Client: The target is a Suppressor of fused-like domain-containing protein from Actinomycetes, possibly just one domain of it. The site mixes greasy side chains, charges and exposed backbone. How does a 90-residue minibinder cover the greasy parts without stranding the polar ones?

The target sequence is: MSGYTRLKPEVAGGLGEHTMMDTTVHPPVVTHLHFEVADWLGDCLVQTFPCFLVTTSVGDRLASSGLSGFVPAAAEVTASDLFQDISPNGVLPDLRWLQVTGSAGEDDFGLDEKGQLVVSDQALALLRAGGLQHCRMEEF

The starting binder is: GKSLEELLEEAREAGLNGEDDEDFVENLLQVVEFVAKKLGKYHYKIKKYVKIIVAKLAEEYGISKEAAAHVAIRKPEEFFELVEEEYAKN

Here is the predicted structure of the unmutated complex.
């Protein structure tokens, strides 16, 4: 049943104060995502548990790919104080919320029982083409 | 409601002492940090002390760091009292 990979994307930042999250369930449910960018290393896929974000260009490719298990959504993306300190002339990445709706090992994008991302070989190839140098991976 | 200590004891009694997935522990700590922001208790050095207190509670109660972090998320005000005490020592 190989053909799926569990991904542990770079964190690149954190949840900002405008995020609406229900922590009484696990994984937590987010209804508004505010992401504060900090030490982004440049990957097209980043995480801020329990959420995932992709660059707009990868998001566009995903939307036309026919791959299953996600819904794109808008996120509020801002610079953290750290980002301003380490990248004073840096440009914020243009990121979209990748809402993962699929089942791990069944859809191209899915969540395991801990809310970790599991992707098919086809999804992984698309993500690698968009730049995925700091994402750790393990066989699913 | 149950206190932090009661939840930690429940986790101990339930045997939540499995081996930690350190990446998943880091995920849970991000949720703890977010809760700190909502409580007005966040600052950039807080992550270090959050990790220290989670590890101390895990060791004290004989539970996984994952279990301790889940309890911290459920009782954040009591948890952050411990974090603030540790920060004040330094």
């Amino acid at each position: 049943m190989s053909g799926y990979t569990r991904l542990k994307p770079e964190v690149a930042g954190g949840l900002g104060e405008h995020t609406m999250m229900d922590t009484t369930v696990h994984p937590p449910v987010v209804t508004h995502l505010h992401f504060e960018v900090a030490d982004w290393l440049g990957d097209c896929l980043v995480q801020t548990f329990p959420c995932f974000l992709v660059t707009t260009s990868v998001g566009d490719r995903l939307a036309s790919s026919g791959l299953s298990g996600f819904v794109p959504a808008a996120a509020e993306v801002t610079a953290s104080d750290l980002f301003q300190d380490i990248s004073p002339n840096g440009v914020l990445p243009d990121l979209r919320w990748l809402q993962v709706t699929g089942s791990a090992g069944e859809d191209d994008f899915g969540l395991d029982e801990k809310g970790q991302l599991v992707v098919s070989d086809q999804a992984l190839a698309l993500l690698r083409a968009g730049g995925l140098q700091h994402c750790r991976m393990e066989e699913f | 409601g149950k206190s932090l200590e009661e939840l930690l004891e429940e986790a101990r009694e339930a045997g939540l002492n499995g081996e930690d997935d350190e990446d998943f522990v880091e995920n849970l700590l991000q949720v703890v940090e977010f809760v700190a922001k909502k409580l007005g208790k966040y600052h950039y050095k807080i992550k270090k002390y959050v990790k220290i207190i989670v590890a101390k509670l895990a060791e004290e109660y004989g539970i996984s760091k994952e279990a301790a972090a889940h309890v911290a998320i459920r009782k954040p005000e009591e948890f952050f009292e411990l974090v603030e005490e540790e920060y004040a020592k330094n």

Consultant: It begins with its helix 2 across the site and helix 4 alongside. All structures and effects on binding here are computed from a model of the interface, not measured.

Client: In the first trial, does binding rise after F24L/H70L?

Consultant: Yes, it is predicted to rise, and this becomes the current lead. Binder Phe24 lies against target His26, Phe49 and Lys114; the smaller leucine meets Lys114 and Gln116. Binder Leu70 keeps the histidine's contact with target His26, which binder Leu28 now also reaches. Trading rings for leucines may let the helices settle better, though neither substitution is tested alone.

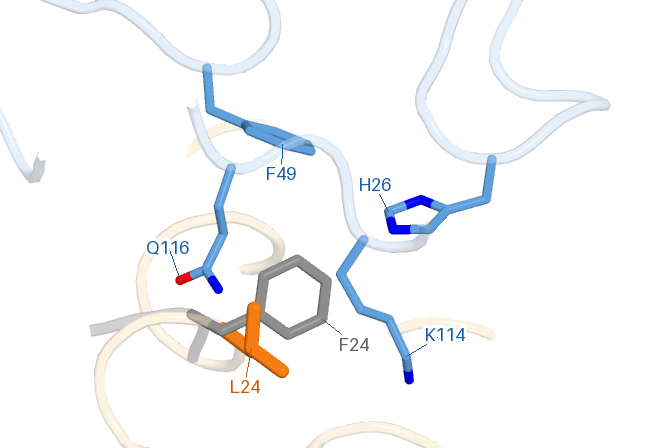
F24L beside target His26, Phe49, Lys114 and Gln116, with the old side chain gray, the new one orange and target residues blue. Dashes in these pictures mark polar contacts in a single prediction; the description keeps to bonds found in a majority of the models.

Client: Does N27G/F34Y retain less affinity than the current lead?

Consultant: Yes, it is predicted to retain less. In helix 2, glycine gives up most of Asn27's contact with target Phe49 and may loosen the helix. Binder Tyr34 gains a hydrogen bond to the target's Thr19 backbone but loses the phenylalanine's contact with Leu15. Either loss could matter.

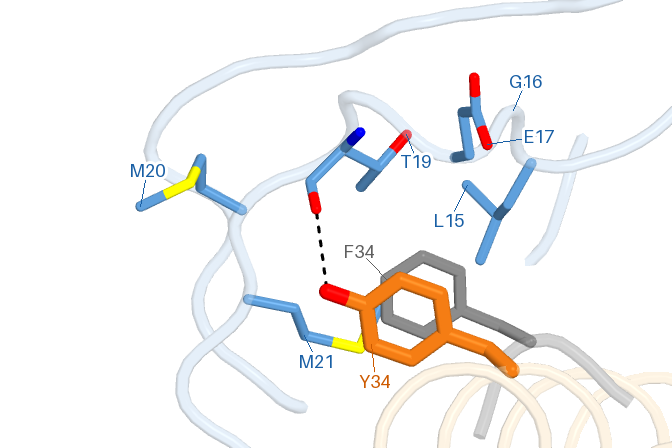
F34Y with target Leu15, Thr19 and Met21.

Client: After N27M/K37Q, does the binder attach better?

Consultant: No, it attaches far less well in the model, and its pose shifts. Binder Met27 spreads over target Val11, Gln47, Thr48 and Phe49. However, Gln37 loses the lysine's salt bridge to target Glu36 and hydrogen bond to the Leu15 backbone. The added greasy contact apparently does not compensate.

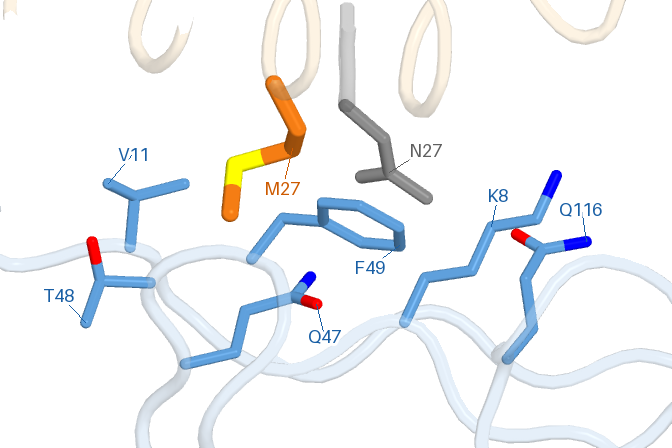
N27M with target Val11, Gln47, Thr48 and Phe49.

Client: Does binding rise with L29V/F34W/L70P?

Consultant: Yes, predicted binding rises, and the current lead takes on these substitutions. Binder Trp34 keeps the phenylalanine's contacts with target Leu15, Thr19 and Met21 and adds a hydrogen bond to the Thr19 backbone. Its large ring and NH plausibly suit a greasy patch edged with backbone, but the credit cannot be divided. Binder position 29 has no lasting target contact either way, and Pro70 only grazes target His26. Elsewhere, binder Asp21 engages target Lys114 and Gln116, and binder Gln30 hydrogen-bonds to target Thr48.

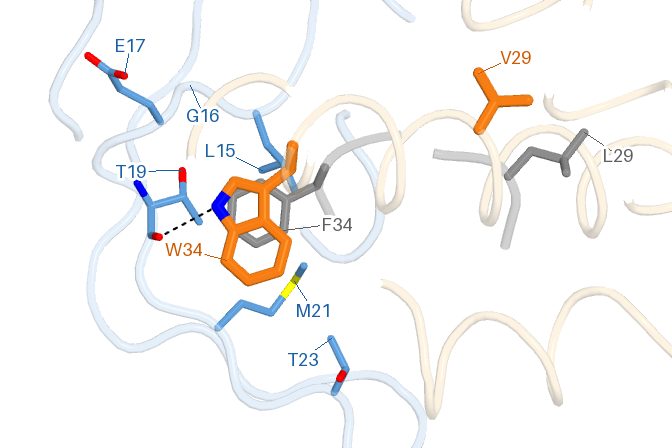
F34W and L29V, with target Leu15, Thr19 and Met21.

Client: Does E22R/R74K/P76F hold less affinity than the current lead?

Consultant: Yes, far less is predicted, and the model cannot place the binder reliably. In the current lead, binder Glu22 skims target Arg136, binder Arg74 skims target Thr23 and Thr24, and binder Pro76 rests on Thr23. Charge reversal near Arg136 could repel, and replacing proline could disturb helix 5, but both are guesses.

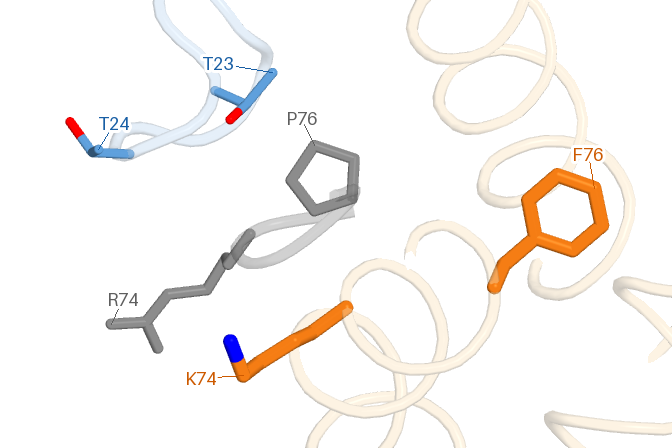
R74K and P76F laid onto the current lead's pose, near target Thr23 and Thr24.

Client: Does the binder attach better with K37A/I52R/Y87M?

Consultant: No, modelled attachment is much poorer, with no dependable pose. Alanine cannot make binder Lys37's bonds to target Glu36 and the Leu15 backbone. Binder Ile52 and Tyr87 have no steady hold on the target, so any harm there may come through the fold.

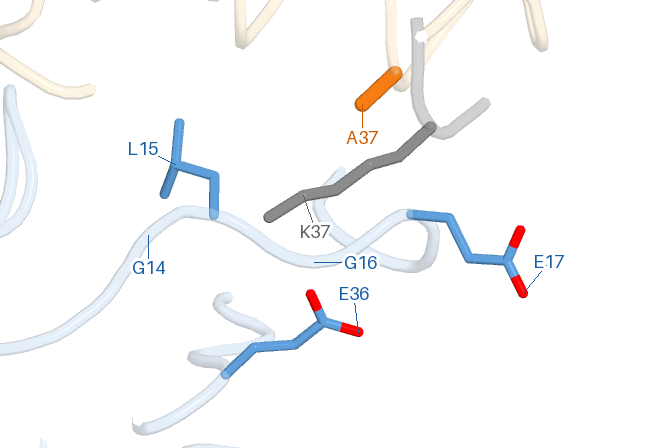
K37A laid onto the current lead's pose, near target Leu15 and Glu36.

Client: Does D23P/K38Q raise binding?

Consultant: No, predicted binding falls sharply. Binder Asp23 forms salt bridges with target Lys8 and Arg136, whereas proline has no charge and hardly reaches Lys8. Binder Gln38 only brushes target Glu17, which the lysine leans on. The lost charge pairing is a likely cause, though proline may also distort helix 2.

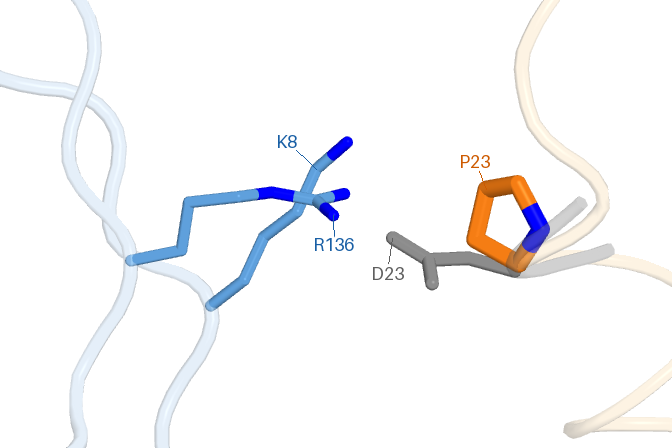
D23P with target Lys8 and Arg136.

Client: Does D21N/D23N/K37R retain less affinity?

Consultant: Yes, much less by prediction, and the pose moves. The binder's asparagines resemble its aspartates in shape, yet lose their contacts with target Lys8, Lys114, Gln116 and Arg136, which suggests that charge matters here. Binder Arg37 keeps the bond to the target's Leu15 backbone but not the salt bridge to Glu36.

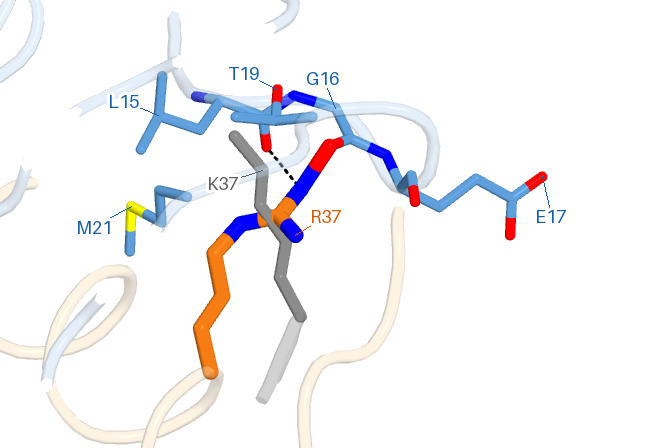
K37R near target Leu15, Gly16 and Glu17, with the old binder laid onto the new pose.

Client: After V31R/I73T, is attachment better?

Consultant: No, it is predicted to be far worse, and no trustworthy pose emerges. In the current lead, binder Val31 sits against target Met21 and Phe49, and binder Ile73 against Phe49. A long charged side chain and a small polar one probably make poor covers for this greasy surface.

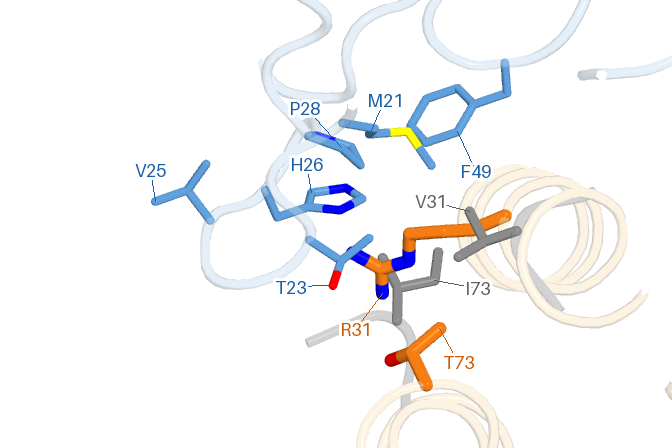
V31R and I73T with target Met21, Pro28 and Phe49.

Client: Does binding rise after K37Q/R74Q?

Consultant: No, it falls in the model. Binder Gln37 hydrogen-bonds to target Glu36, but lacks the lysine's charge pairing and its bond to the Leu15 backbone. Binder position 74 stays in marginal contact with target Thr23 and Thr24, making Lys37 the likelier loss.

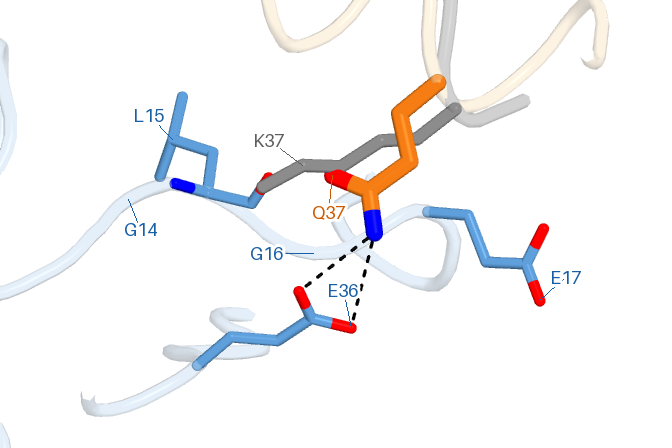
K37Q with target Leu15 and Glu36.

Client: Is Q30K/R74K left with less affinity than the current lead?

Consultant: Yes, predicted affinity is far lower, and the binder's placement is uncertain. Binder Gln30 hydrogen-bonds to target Thr48 and lies against Phe49, where a charged lysine may be hard to accommodate. R74K looks mild, but it appears in an earlier trial with no reliable pose and cannot be cleared.

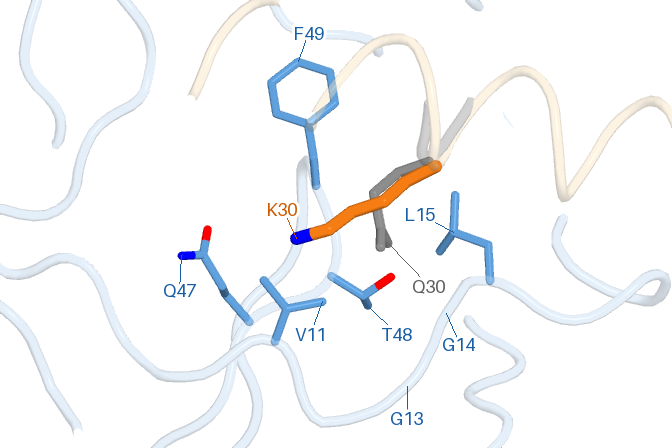
Q30K laid onto the current lead's pose, near target Thr48 and Phe49.

Client: Does the binder attach better after N17P/N27S?

Consultant: No, it is expected to attach less well. Binder Ser27 touches target Phe49 as the asparagine does, and binder loop position 17 stays off the target. The contacts do not explain this result.

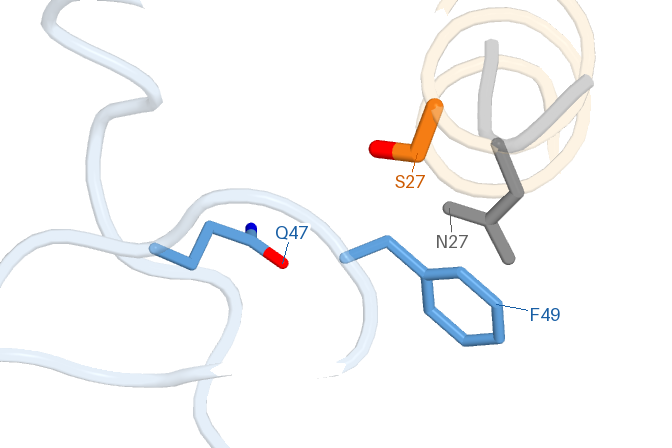
N27S with target Gln47 and Phe49.

Client: Does D21Q/K38Y increase binding?

Consultant: No, computed binding drops steeply, with no credible pose. Glutamine cannot reproduce binder Asp21's salt bridge to target Lys114, and tyrosine replaces binder Lys38 beside target Glu17. Each removes a charge that complements its neighbor, so either could be responsible.

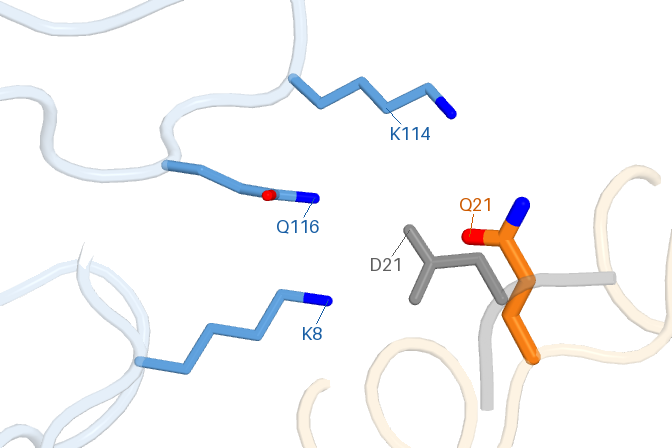
D21Q laid onto the current lead's pose, near target Lys8, Lys114 and Gln116.

Client: Does N27D/W34F/R74E retain less affinity?

Consultant: Yes, far less in the prediction. Binder Asp27 gains a salt bridge to target Lys8 and a hydrogen bond to Gln116, but binder Asp23 and Asp21 lose their respective bonds to those partners. The new acid may simply compete with its neighbors. Binder Phe34 keeps the greasy contacts without tryptophan's backbone hydrogen bond, and Glu74 loses touch with the target.

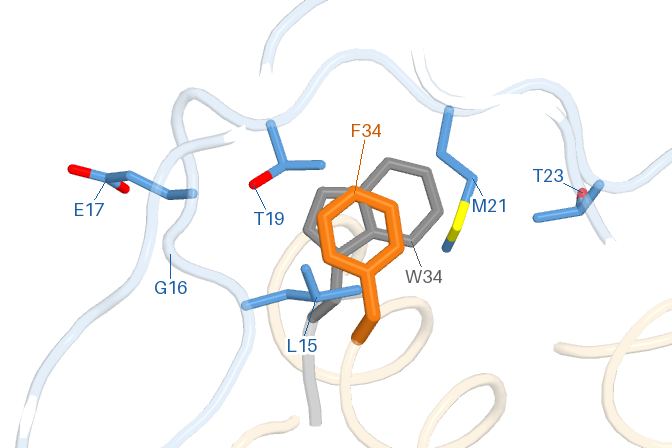
W34F with target Leu15, Thr19 and Met21.

Client: After D23F/I73F, does the binder attach better?

Consultant: No, the model has it attaching far less well. Binder Phe23 lies against target Lys8 and Gln116 but forfeits the aspartate's salt bridges. Binder Phe73 reaches target Thr23 and Pro28 as well as Phe49, while binder Val31 loses Phe49. Extra bulk seems no replacement for charge pairing.

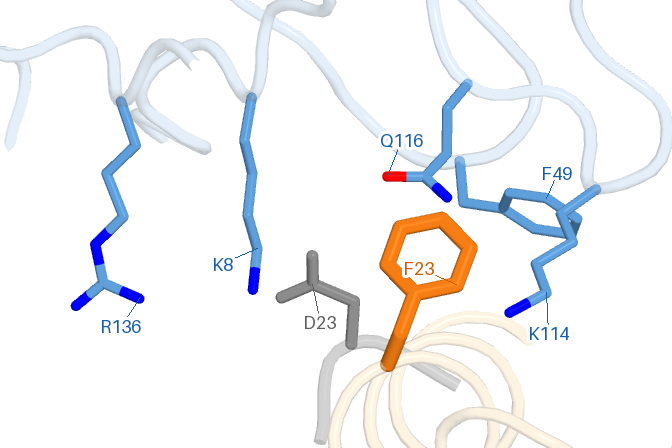
D23F with target Lys8, Gln116 and Arg136.

Client: Does binding rise with Q30Y/V31Y?

Consultant: No, a large fall is predicted. Binder Tyr30 trades target Thr48 and Phe49 for Val11, Gly13 and Gly14, while Tyr31 adds target Thr23 and Pro28. Meanwhile, binder Asp21 loses its salt bridge to target Lys114, and binder Trp34's backbone bond moves from target Thr19 to Gly16. The rings may crowd helix 2.

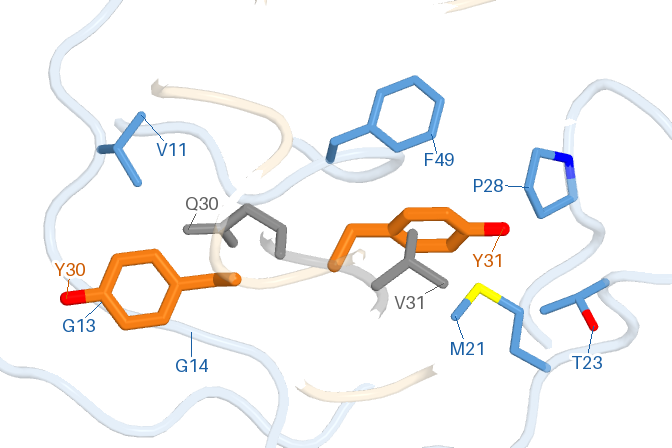
V31Y and Q30Y with target Val11, Gly13, Met21, Pro28 and Phe49.

Client: Does N27W/V31S/I73V hold less affinity than the current lead?

Consultant: Yes, it is predicted to hold much less, and it adopts a different pose. Binder Trp27 spans target Leu15, Phe49 and Pro50 and bonds to the Phe49 backbone. Binder Ser31 and Val73 both leave Phe49, keeping little or no target contact. Shrinking these side chains while enlarging position 27 probably spoils the fit.

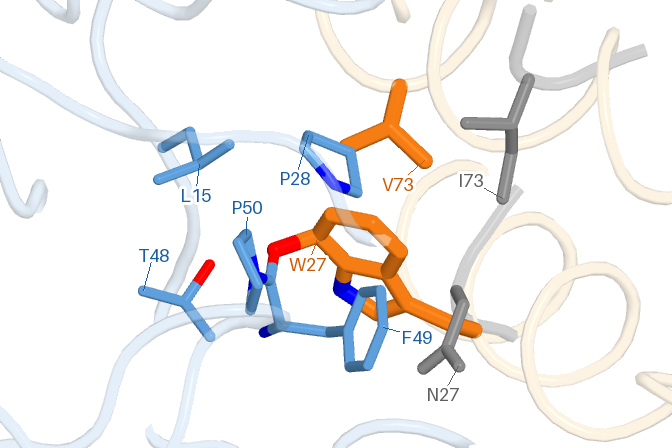
N27W and I73V with target Leu15, Phe49 and Pro50.

Client: After E66D/Y87K, does the binder attach better?

Consultant: Yes, it is predicted to attach better, with a shifted pose, and it becomes the current lead. In helix 4, Glu66 has no steady partner in the preceding lead, whereas the shorter Asp66 pairs with target Lys114, taking over from binder Asp21. Binder Leu24 settles against target Phe49, Lys114 and Gln116, though binder Asn27 leaves Phe49 and binder Gln30 loses its bond to target Thr48. Binder position 87 stays off the target, but an indirect contribution is possible.

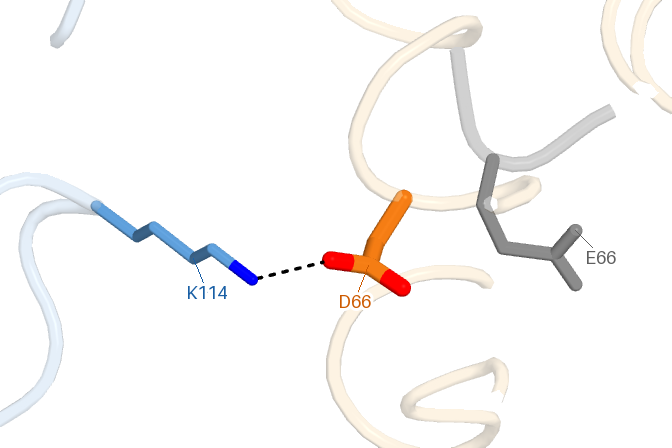
E66D with target Lys114.

Client: Which design is best overall?

Consultant: That last one, carrying F24L/L29V/F34W/E66D/H70P/Y87K relative to the start. Its predicted binding is far better than the starting binder's, and its interface is modelled with confidence.

The final sequence is: GKSLEELLEEAREAGLNGEDDEDLVENLVQVVEWVAKKLGKYHYKIKKYVKIIVAKLAEEYGISKDAAAPVAIRKPEEFFELVEEEKAKN

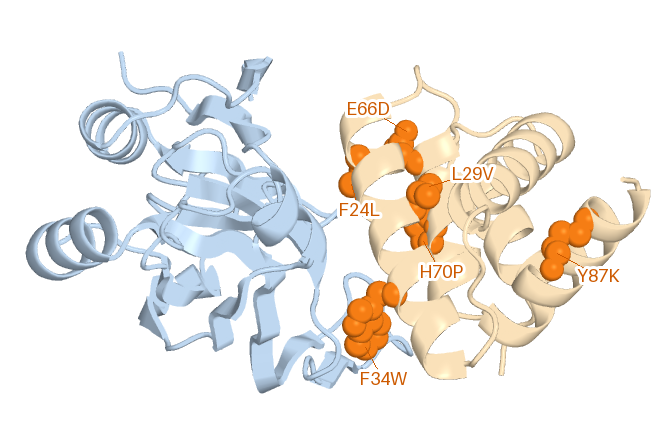
The whole final complex, with the target pale blue, the binder pale orange and side chains that differ from the start as orange spheres.

Client: So what does this target want from a binder?

Consultant: The predictions favor acids facing its basic residues: binder Asp21 at target Lys8, Asp23 at Arg136 and Asp66 at Lys114. They favor moderate aliphatic side chains, binder Leu24, Leu28 and Val31, around target Phe49, and binder Ile73 against target Thr23. Binder Trp34 suits target Leu15, Thr19 and Met21 while bonding to nearby backbone, finally that of Gly16.

They also favor keeping the binder's polar Asn27, Gln30 and Arg74, which end up hydrogen-bonded to target Gln47, the Gly13 backbone and the Thr24 backbone, respectively. Every variant replacing binder Lys37 or Lys38 fares worse, although neither is among the final contacts.

They disfavor neutralizing binder position 21 or 23, putting polar or charged groups at 31 and 73, and adding rings at 23, 27, 30, 31 or 73 merely to touch more surface. Because the substitutions come in groups, these preferences are inferences, and real binding remains unknown.